How does an antibody grip a surface where oily side chains sit among charges and exposed backbone? Covering the nonpolar groups releases water favorably, but burying a polar group is costly unless it finds a partner. The U-box domain of Arabidopsis thaliana U-box domain-containing protein 18 poses this problem across its loops and helices.

The target sequence is: LKVEDLLCPISLEIMTDPVVIETGHTYDRSSITKWFGSGNITCPITGKILTSTELVDNVSVRQVIRKHCKTNGIV

The starting antibody Fv is: VH: EVQLVESGAEVKKPGSSVKVSCKASGYNFIFSAIHWVRQAPGQGLEWMGGIIPFFDDTYYAQKFQGRVTITADESTSTAYMELSSLRSEDTAVYYCARLRYLSPNGRSVWGQGTTVTVSS VL: QSALTQPASVSGSLGQSVTISCTGTSSDIGRNNFISWYQQHPGKAPNLMIYETTRASGVSNRFSGSKSGNTASLTISGLQAEDEADYYCSSHTVDRIIVFGGGTKLTVL

The two are predicted to dock like this:
Amino acid sequence: LKVEDLLCPISLEIMTDPVVIETGHTYDRSSITKWFGSGNITCPITGKILTSTELVDNVSVRQVIRKHCKTNGIV
Amino acid sequence: EVQLVESGAEVKKPGSSVKVSCKASGYNFIFSAIHWVRQAPGQGLEWMGGIIPFFDDTYYAQKFQGRVTITADESTSTAYMELSSLRSEDTAVYYCARLRYLSPNGRSVWGQGTTVTVSS
Amino acid sequence: QSALTQPASVSGSLGQSVTISCTGTSSDIGRNNFISWYQQHPGKAPNLMIYETTRASGVSNRFSGSKSGNTASLTISGLQAEDEADYYCSSHTVDRIIVFGGGTKLTVL
């Protein structure tokens, strides 16, 4: 798992709350929520128009990020 | 309350190196990228590279590969950009920045800029 | 040189609208390139205005961004004197490479 896999494609920051959208791509919840809240109903990476803006936790990515961050008290 | 404070202006001779510091406060330094952007007098913005301190993960624009070294010191929450083999065209203002897109506090934060003058 | 092309200057009168273009020259501005717009007043650091079509926090709704094909556009409506500044488009990819356009000087007449 590379550092790039832990970064939000929108913010280019390490995700704190990774979520998956309809296309299977993972984003930080705060970033993708702002994307949808601005009237976008598309996947930022693919441009595909989504039928649902539901967010599903990406538990495996969250656990990897938390493992790398635990020594610094970030939860 | 996020702040980036850069070191003072530098005057350098061609062929030497400069190391600019960027002290961060108001956020968790090690988990957020710091970018370096320069601007020559009367010219546009030019991205040089960045670092994610926790991973010591650096990435550079191709133009600067081999001349720039970006580092971070976790204990002082300070990032550094060192540019070697200086030439007159390296005269510029050097900014450090956090470019957090679409975050809850979705504003970029920039240092005040460090003027580096390269002259004989 | 950046891979993003902007006009060197644009001008408009108070209250008018202006549009600044940003066109990719060797890369697609499309799906794998996310476009941002920055405003820079003389002697100041740049300030993020727009990410894709979303305004940064606190940015007036007079500023809007759009993207179509390989061209992104920044539109400023109801021009005010304080809008006179340099404007840069920027792109990034999932590979974390960031590129700035050459910049556009906006003059308010």

All structures and outcomes here come from comparing computed models, not from measurement. The prefixes H: and L: mark the binder's heavy and light chains, each numbered sequentially, and unprefixed residues belong to the target. Each design is compared with the baseline, the best design so far.

Does swapping H:Tyr101 to Phe in CDR-H3 and L:His92 to Arg in CDR-L3 help or hurt binding? Neither, by prediction, so the baseline stays. The ring trades Ile10 for Leu12 while keeping Ser11, and the arginine adds a hydrogen bond to the Pro9 backbone. Elsewhere H:Ala33 loses its bond to Glu13, so gains and losses may cancel.

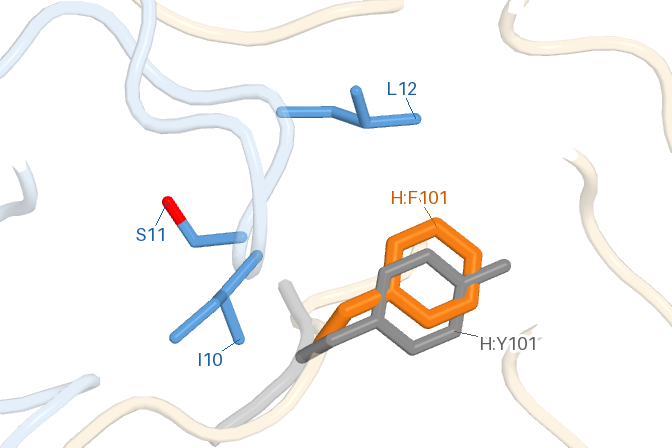
H:Tyr101 to Phe is shown beside Ile10, Ser11 and Leu12, with the old side chain gray, the new one orange and target residues blue. Throughout, dashed lines are the polar contacts of just the one model drawn; a bond that most other predictions lack is treated as absent in the text.

With L:Glu52 to Met in CDR-L2, would the complex be more or less stable? Slightly more stable in the model, and this becomes the baseline. Both side chains rest against Trp35, but an uncharged thioether probably suits the indole better than a carboxylate that needs water.

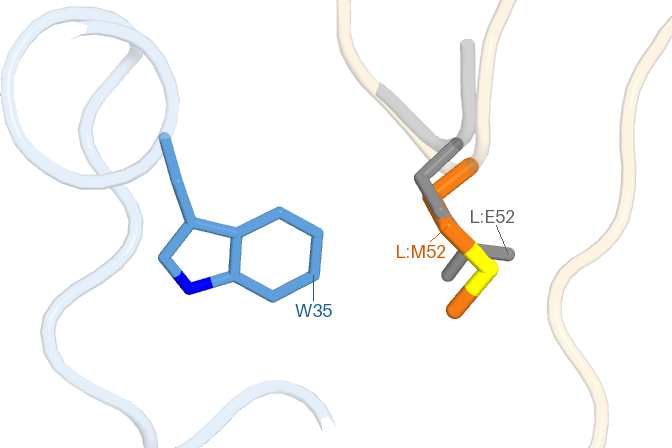
L:Glu52 to Met is shown beside Trp35.

Does a design with H:Phe31 to Met in CDR-H1 and L:Thr54 to Ile in CDR-L2 gain or lose affinity? It gains a great deal of predicted affinity, and both swaps carry forward. Methionine meets Ile14 where phenylalanine meets Ile74. Isoleucine gives up a hydrogen bond to Ser38 but stays against it and reaches Trp35. Better nonpolar coverage is a plausible cause, though this design cannot divide the credit.

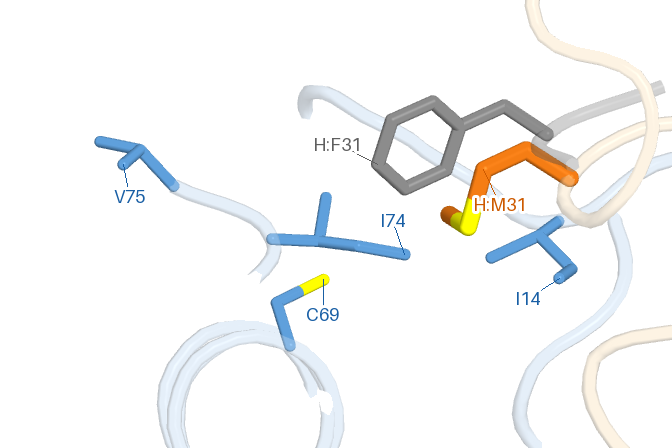
H:Phe31 to Met is shown with Ile14, Cys69, Ile74 and Val75.

Is the interaction likely to be reinforced by H:Phe55 to Asn in CDR-H2, L:Ile54 to Thr and L:His92 to Arg? No, it is predicted to be badly undermined, and the baseline holds. The phenyl ring spans Val3, Leu6, Ile14 and His68, whereas asparagine keeps only Val3. Threonine leaves Trp35, and the binder shifts on the target. New hydrogen bonds to Ser38 and the Ile10 backbone apparently cannot repay the lost packing.

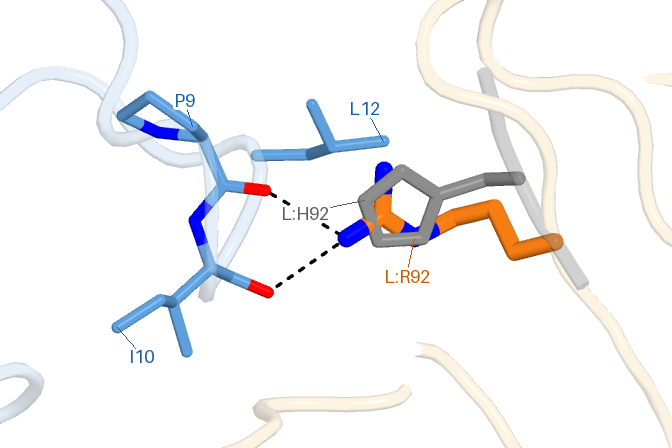
L:His92 to Arg is shown with Pro9, Ile10 and Leu12.

Do H:Phe54 to Leu in CDR-H2, L:His92 to Arg and L:Asp95 to Gly in CDR-L3 help or hurt? They help predicted binding, and all three join the baseline. Leucine keeps Ile14 and Asn72 but releases His68, Cys69 and Ile74, while H:Met31 picks up Cys69. Arginine repeats histidine's contacts with the Pro9 backbone and Leu12, and neither L:Asp95 nor its replacement touches the target steadily. The contacts do not readily explain the gain.

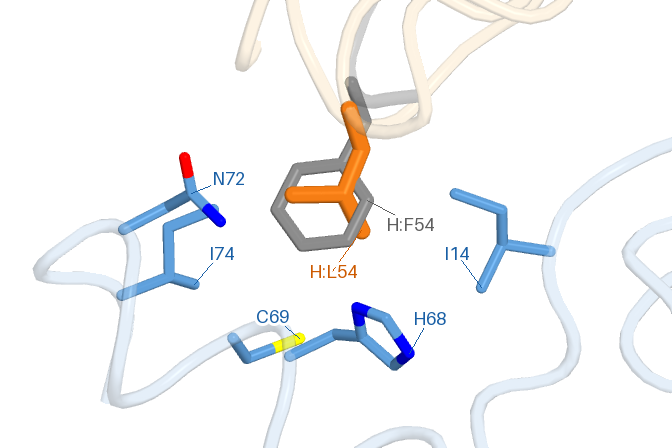
H:Phe54 to Leu is shown with Ile14, His68, Cys69, Asn72 and Ile74.

If L:Arg96 to Tyr goes into CDR-L3, is the complex more or less stable? Less stable, as modelled, so arginine stays. Its salt bridge with Glu4 gives way to packing and a hydrogen bond to that residue's backbone, and the Leu7 contact disappears. A neutral ring seems a poor substitute for the charge pair.

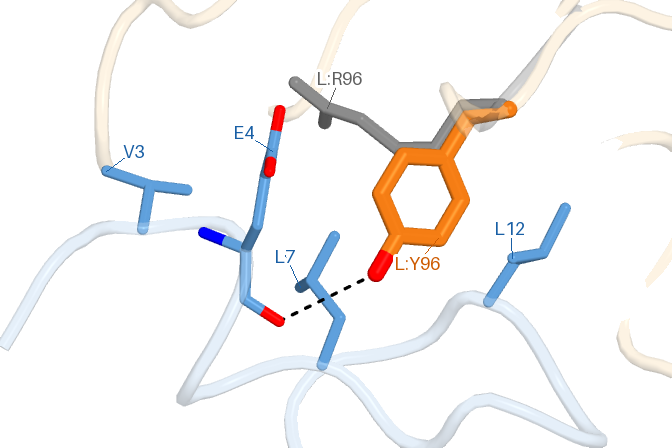
L:Arg96 to Tyr is shown with Val3, Glu4, Leu7 and Leu12.

Is affinity gained or lost with H:Met31 to Ile, L:Met52 to Glu and L:Arg96 to Tyr? Predicted affinity falls sharply, and none is kept. Isoleucine misses Cys69, glutamate holds Trp35 without methionine's present reach to Ile10 and Pro44, and tyrosine again forfeits the Glu4 salt bridge. Losses in separate patches may be adding up.

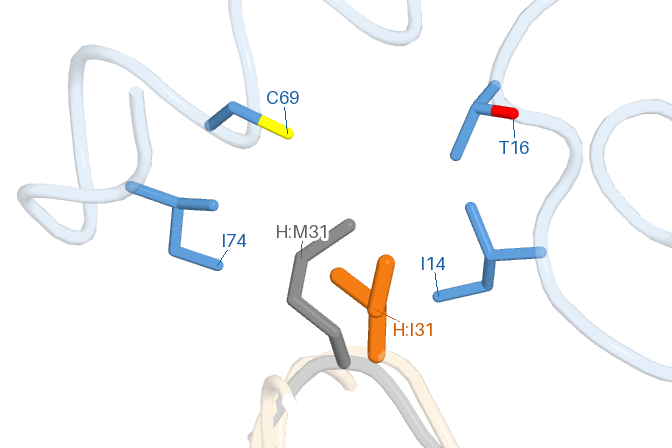
H:Met31 to Ile is shown with Ile14, Thr16, Cys69 and Ile74.

Would H:Met31 to Phe, H:Ser103 to Ala in CDR-H3 and L:Arg92 to Asn reinforce the interaction? No, they are expected to undermine it, and the baseline stands. Phenylalanine keeps methionine's partners. Alanine engages Ile10 and Ser31 where serine only grazes the target, but neighboring H:Leu102 loses those same contacts. The shorter asparagine drops the Pro9 backbone bond and scarcely reaches Leu12, which may contribute to the decline.

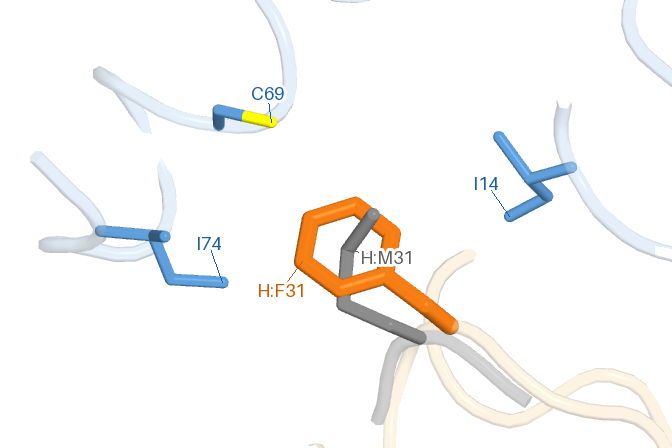
H:Met31 to Phe is shown with Ile14, Cys69 and Ile74.

Does it help or hurt to combine H:Ile52 to Val and H:Leu54 to Met in CDR-H2 with H:Leu102 to Trp in CDR-H3? Neither: computed binding is about the same, and the baseline is unchanged. Valine keeps Leu7 and Ile14, and methionine exchanges Asn72 for His68 and Cys69. Tryptophan spreads over Ile10, Ser31, Lys34 and Trp35 but lacks leucine's backbone bond to Ser31. Meanwhile L:Ile54 loses Trp35 and H:Met31 loses Ile14, so the added bulk may simply redistribute packing.

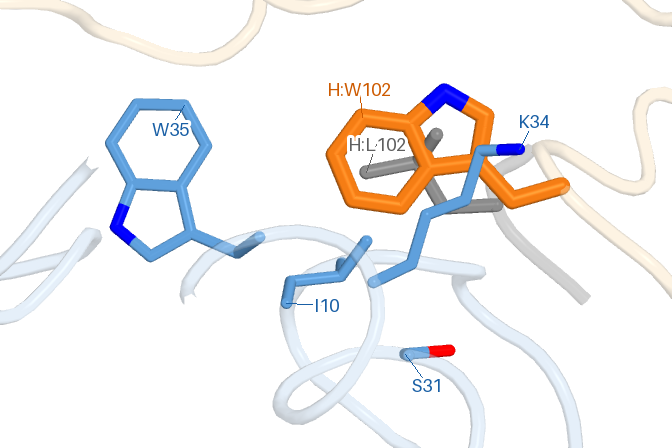
H:Leu102 to Trp is shown with Ile10, Ser31, Lys34 and Trp35.

Would L:Met52 to Glu alone make the complex more or less stable? Far less stable, by prediction, so methionine remains. It bridges Ile10, Trp35 and Pro44, while glutamate touches only Trp35, and L:Asn33 also loses its bond to the Pro44 backbone. A charge is probably costly in this nonpolar cluster. The effect exceeds the slight gain from the opposite swap, perhaps because methionine has more partners in this baseline.

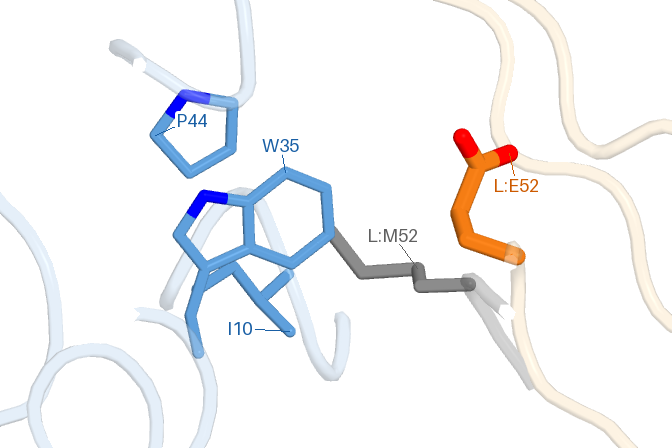
L:Met52 to Glu is shown with Ile10, Trp35 and Pro44.

Does the design with L:Asn33 to Gly in CDR-L1 and L:Ile54 to Thr gain or lose affinity? It loses heavily in the prediction and is set aside. Asparagine lies against Pro44 and bonds to its backbone, while glycine makes no lasting contact. Threonine trades Trp35 for a hydrogen bond to Ser38. Either swap could loosen the light chain's hold, and both L:Phe34 and L:Met52 slip off Ile10.

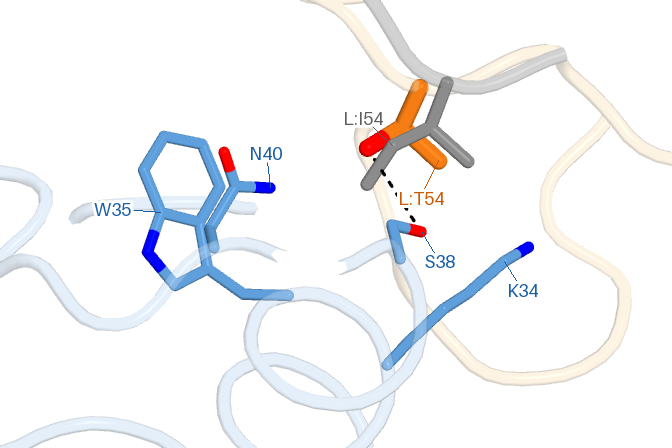
L:Ile54 to Thr is shown with Lys34, Trp35, Ser38 and Asn40.

Is the interaction reinforced by H:Ser32 to Lys in CDR-H1, H:Asp57 to Leu in CDR-H2 and the framework swap L:Tyr51 to Leu? No, the modelled interaction weakens, and the baseline stays. Despite its charge, lysine merely leans on Glu13, where serine makes a hydrogen bond. H:Leu57 hardly reaches aspartate's partner Val3, and L:Leu51 touches Ile10 without tyrosine's bond to its backbone. Losing well-placed hydroxyl groups may be the cost.

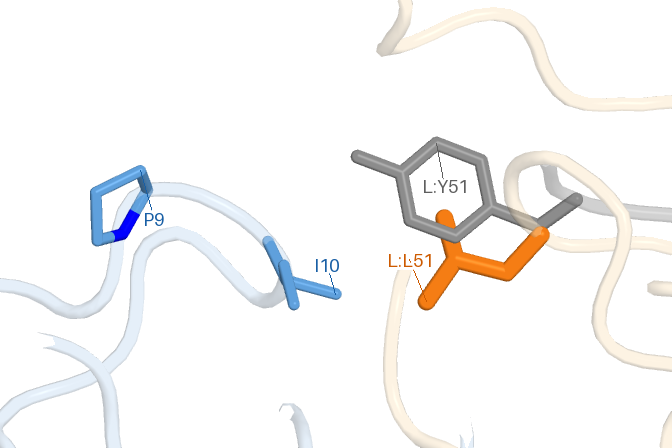
L:Tyr51 to Leu is shown with Pro9 and Ile10.

Do H:Tyr101 to Lys and L:Met52 to Phe help or hurt binding? They are predicted to hurt, and neither is adopted. Tyrosine sits against Ser11, which lysine only brushes. Phenylalanine keeps Trp35 but misses Ile10 and Pro44, suggesting that a rigid ring fits less well than a flexible chain. The salt bridge from L:Arg96 to Glu4 also breaks, so the cause is uncertain.

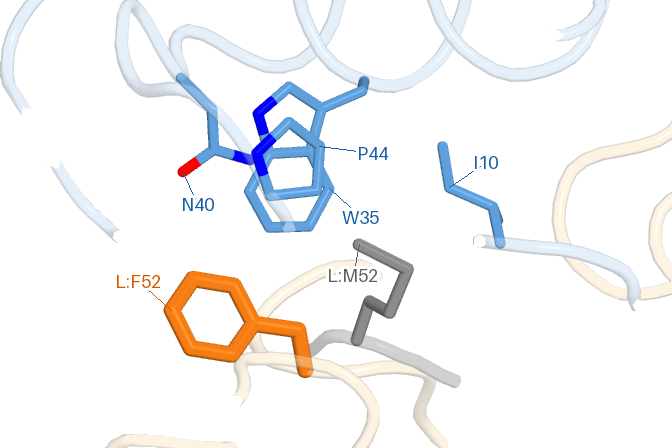
L:Met52 to Phe is shown with Ile10, Trp35, Asn40 and Pro44.

With H:Asn28 to Tyr in CDR-H1, is the complex more or less stable? About equally stable in the model, so asparagine stays. It only skims Ile74, and tyrosine finds no consistent partner, as might be expected at the rim of the interface.

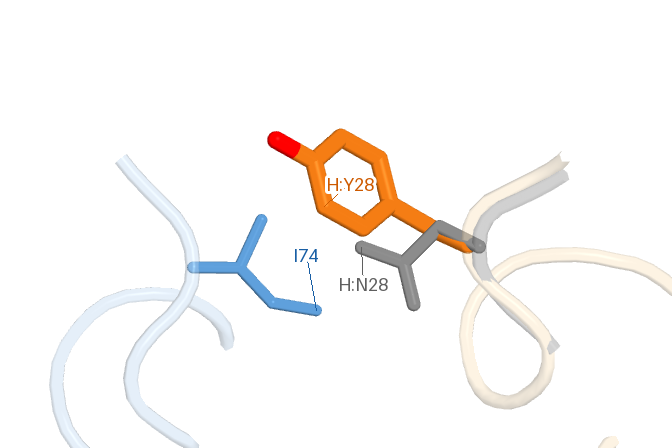
H:Asn28 to Tyr is shown with Ile74.

Does affinity rise or fall with H:Gly106 to Glu in CDR-H3, L:Phe34 to Leu in CDR-L1 and L:Arg92 to Val? Computed affinity falls, and the baseline holds. Glutamate, like glycine, has no steady partner on the target. Leucine exchanges Pro9 for Ile45, and valine keeps Leu12 but lacks arginine's bond to the Pro9 backbone. Releasing Pro9 may matter, as may the accompanying loss of the Glu4 salt bridge.

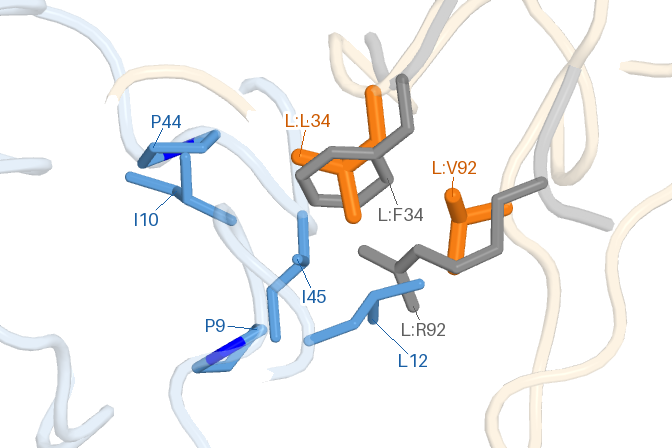
L:Phe34 to Leu and L:Arg92 to Val are shown with Pro9, Ile10, Leu12, Pro44 and Ile45.

Is H:Met31 to Phe on its own likely to reinforce the interaction? No, it probably undermines predicted binding, though with some doubt, and methionine is retained. The ring keeps Cys69 and Ile74 but here misses Ile14. Since phenylalanine does reach Ile14 in other designs, any advantage of methionine may lie in how easily it fits among these residues.

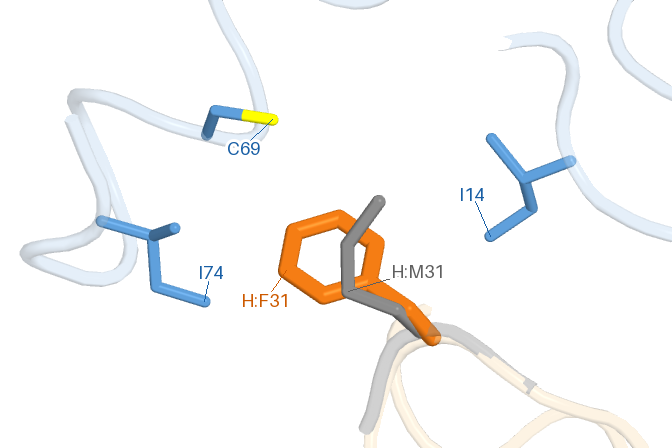
H:Met31 to Phe is shown beside Ile14, Cys69 and Ile74.

Do H:Met31 to Leu, L:Asn33 to Thr and the CDR-L3 swap L:Thr93 to Ser help or hurt? They hurt modelled binding and are not kept. Leucine holds Ile74 but loses Ile14 and Cys69, and L:Thr33 loses asparagine's grip on Pro44. Neither L:Thr93 nor serine engages the target steadily. L:Met52 also leaves Ile10 and Pro44, and the Glu4 salt bridge opens, so several losses may share responsibility.

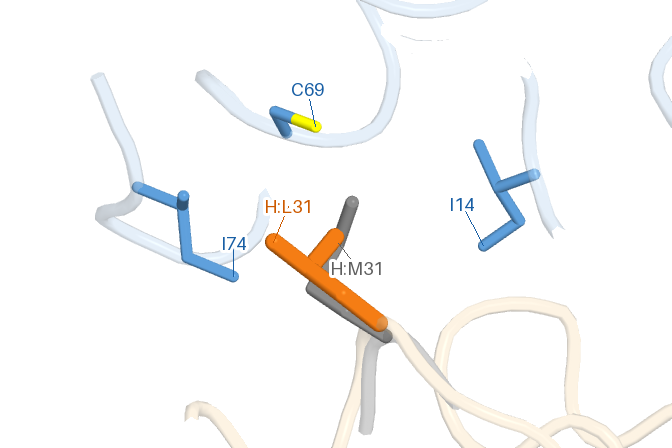
H:Met31 to Leu is shown with Ile14, Cys69 and Ile74.

The best design overall carries H:Phe31 to Met, H:Phe54 to Leu, L:Glu52 to Met, L:Thr54 to Ile, L:His92 to Arg and L:Asp95 to Gly. It is predicted to bind far better than the start, and its interface is modelled with confidence.

Its sequence is: VH: EVQLVESGAEVKKPGSSVKVSCKASGYNFIMSAIHWVRQAPGQGLEWMGGIIPLFDDTYYAQKFQGRVTITADESTSTAYMELSSLRSEDTAVYYCARLRYLSPNGRSVWGQGTTVTVSS VL: QSALTQPASVSGSLGQSVTISCTGTSSDIGRNNFISWYQQHPGKAPNLMIYMTIRASGVSNRFSGSKSGNTASLTISGLQAEDEADYYCSSRTVGRIIVFGGGTKLTVL

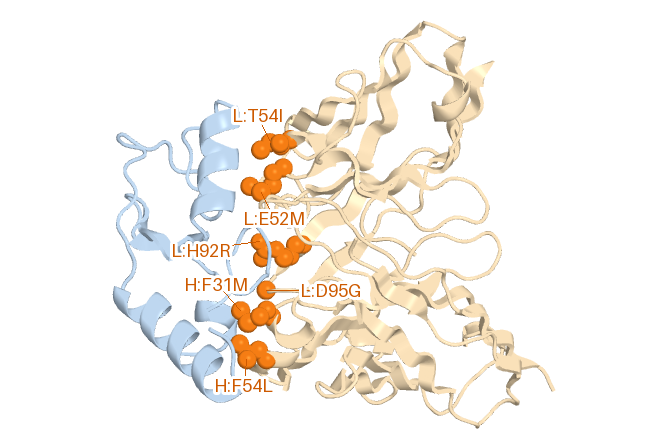
The whole final complex is shown with the target pale blue, the binder pale orange and side chains that differ from the start as orange spheres.

What, then, does this target want from a binder? The predictions favor aliphatic side chains over two nonpolar patches. At Ile10, Trp35 and Pro44, the clearest preference is for flexible, uncharged L:Met52, accompanied by L:Ile54 and the ring of L:Phe34. Around Ile14, Cys69 and Ile74, they lean toward H:Met31, alongside H:Leu54 and an aromatic H:Phe55 that extends to Val3 and Leu6.

Around this packing, they favor a positive L:Arg96 opposite Glu4 and polar groups that reach specific partners: H:Ser32 to Glu13, and L:Asn33, L:Tyr51 and L:Arg92 to the backbones of Pro44, Ile10 and Pro9, respectively. Only the preferences for L:Met52, L:Arg96 and, less surely, H:Met31 rest on single swaps, and the others are inferred from combinations. The predictions argue against placing a carboxylate on Trp35, trading nonpolar coverage for a small polar group, or removing the side chains that bond to the target's backbone, and they show no reward for bulk alone.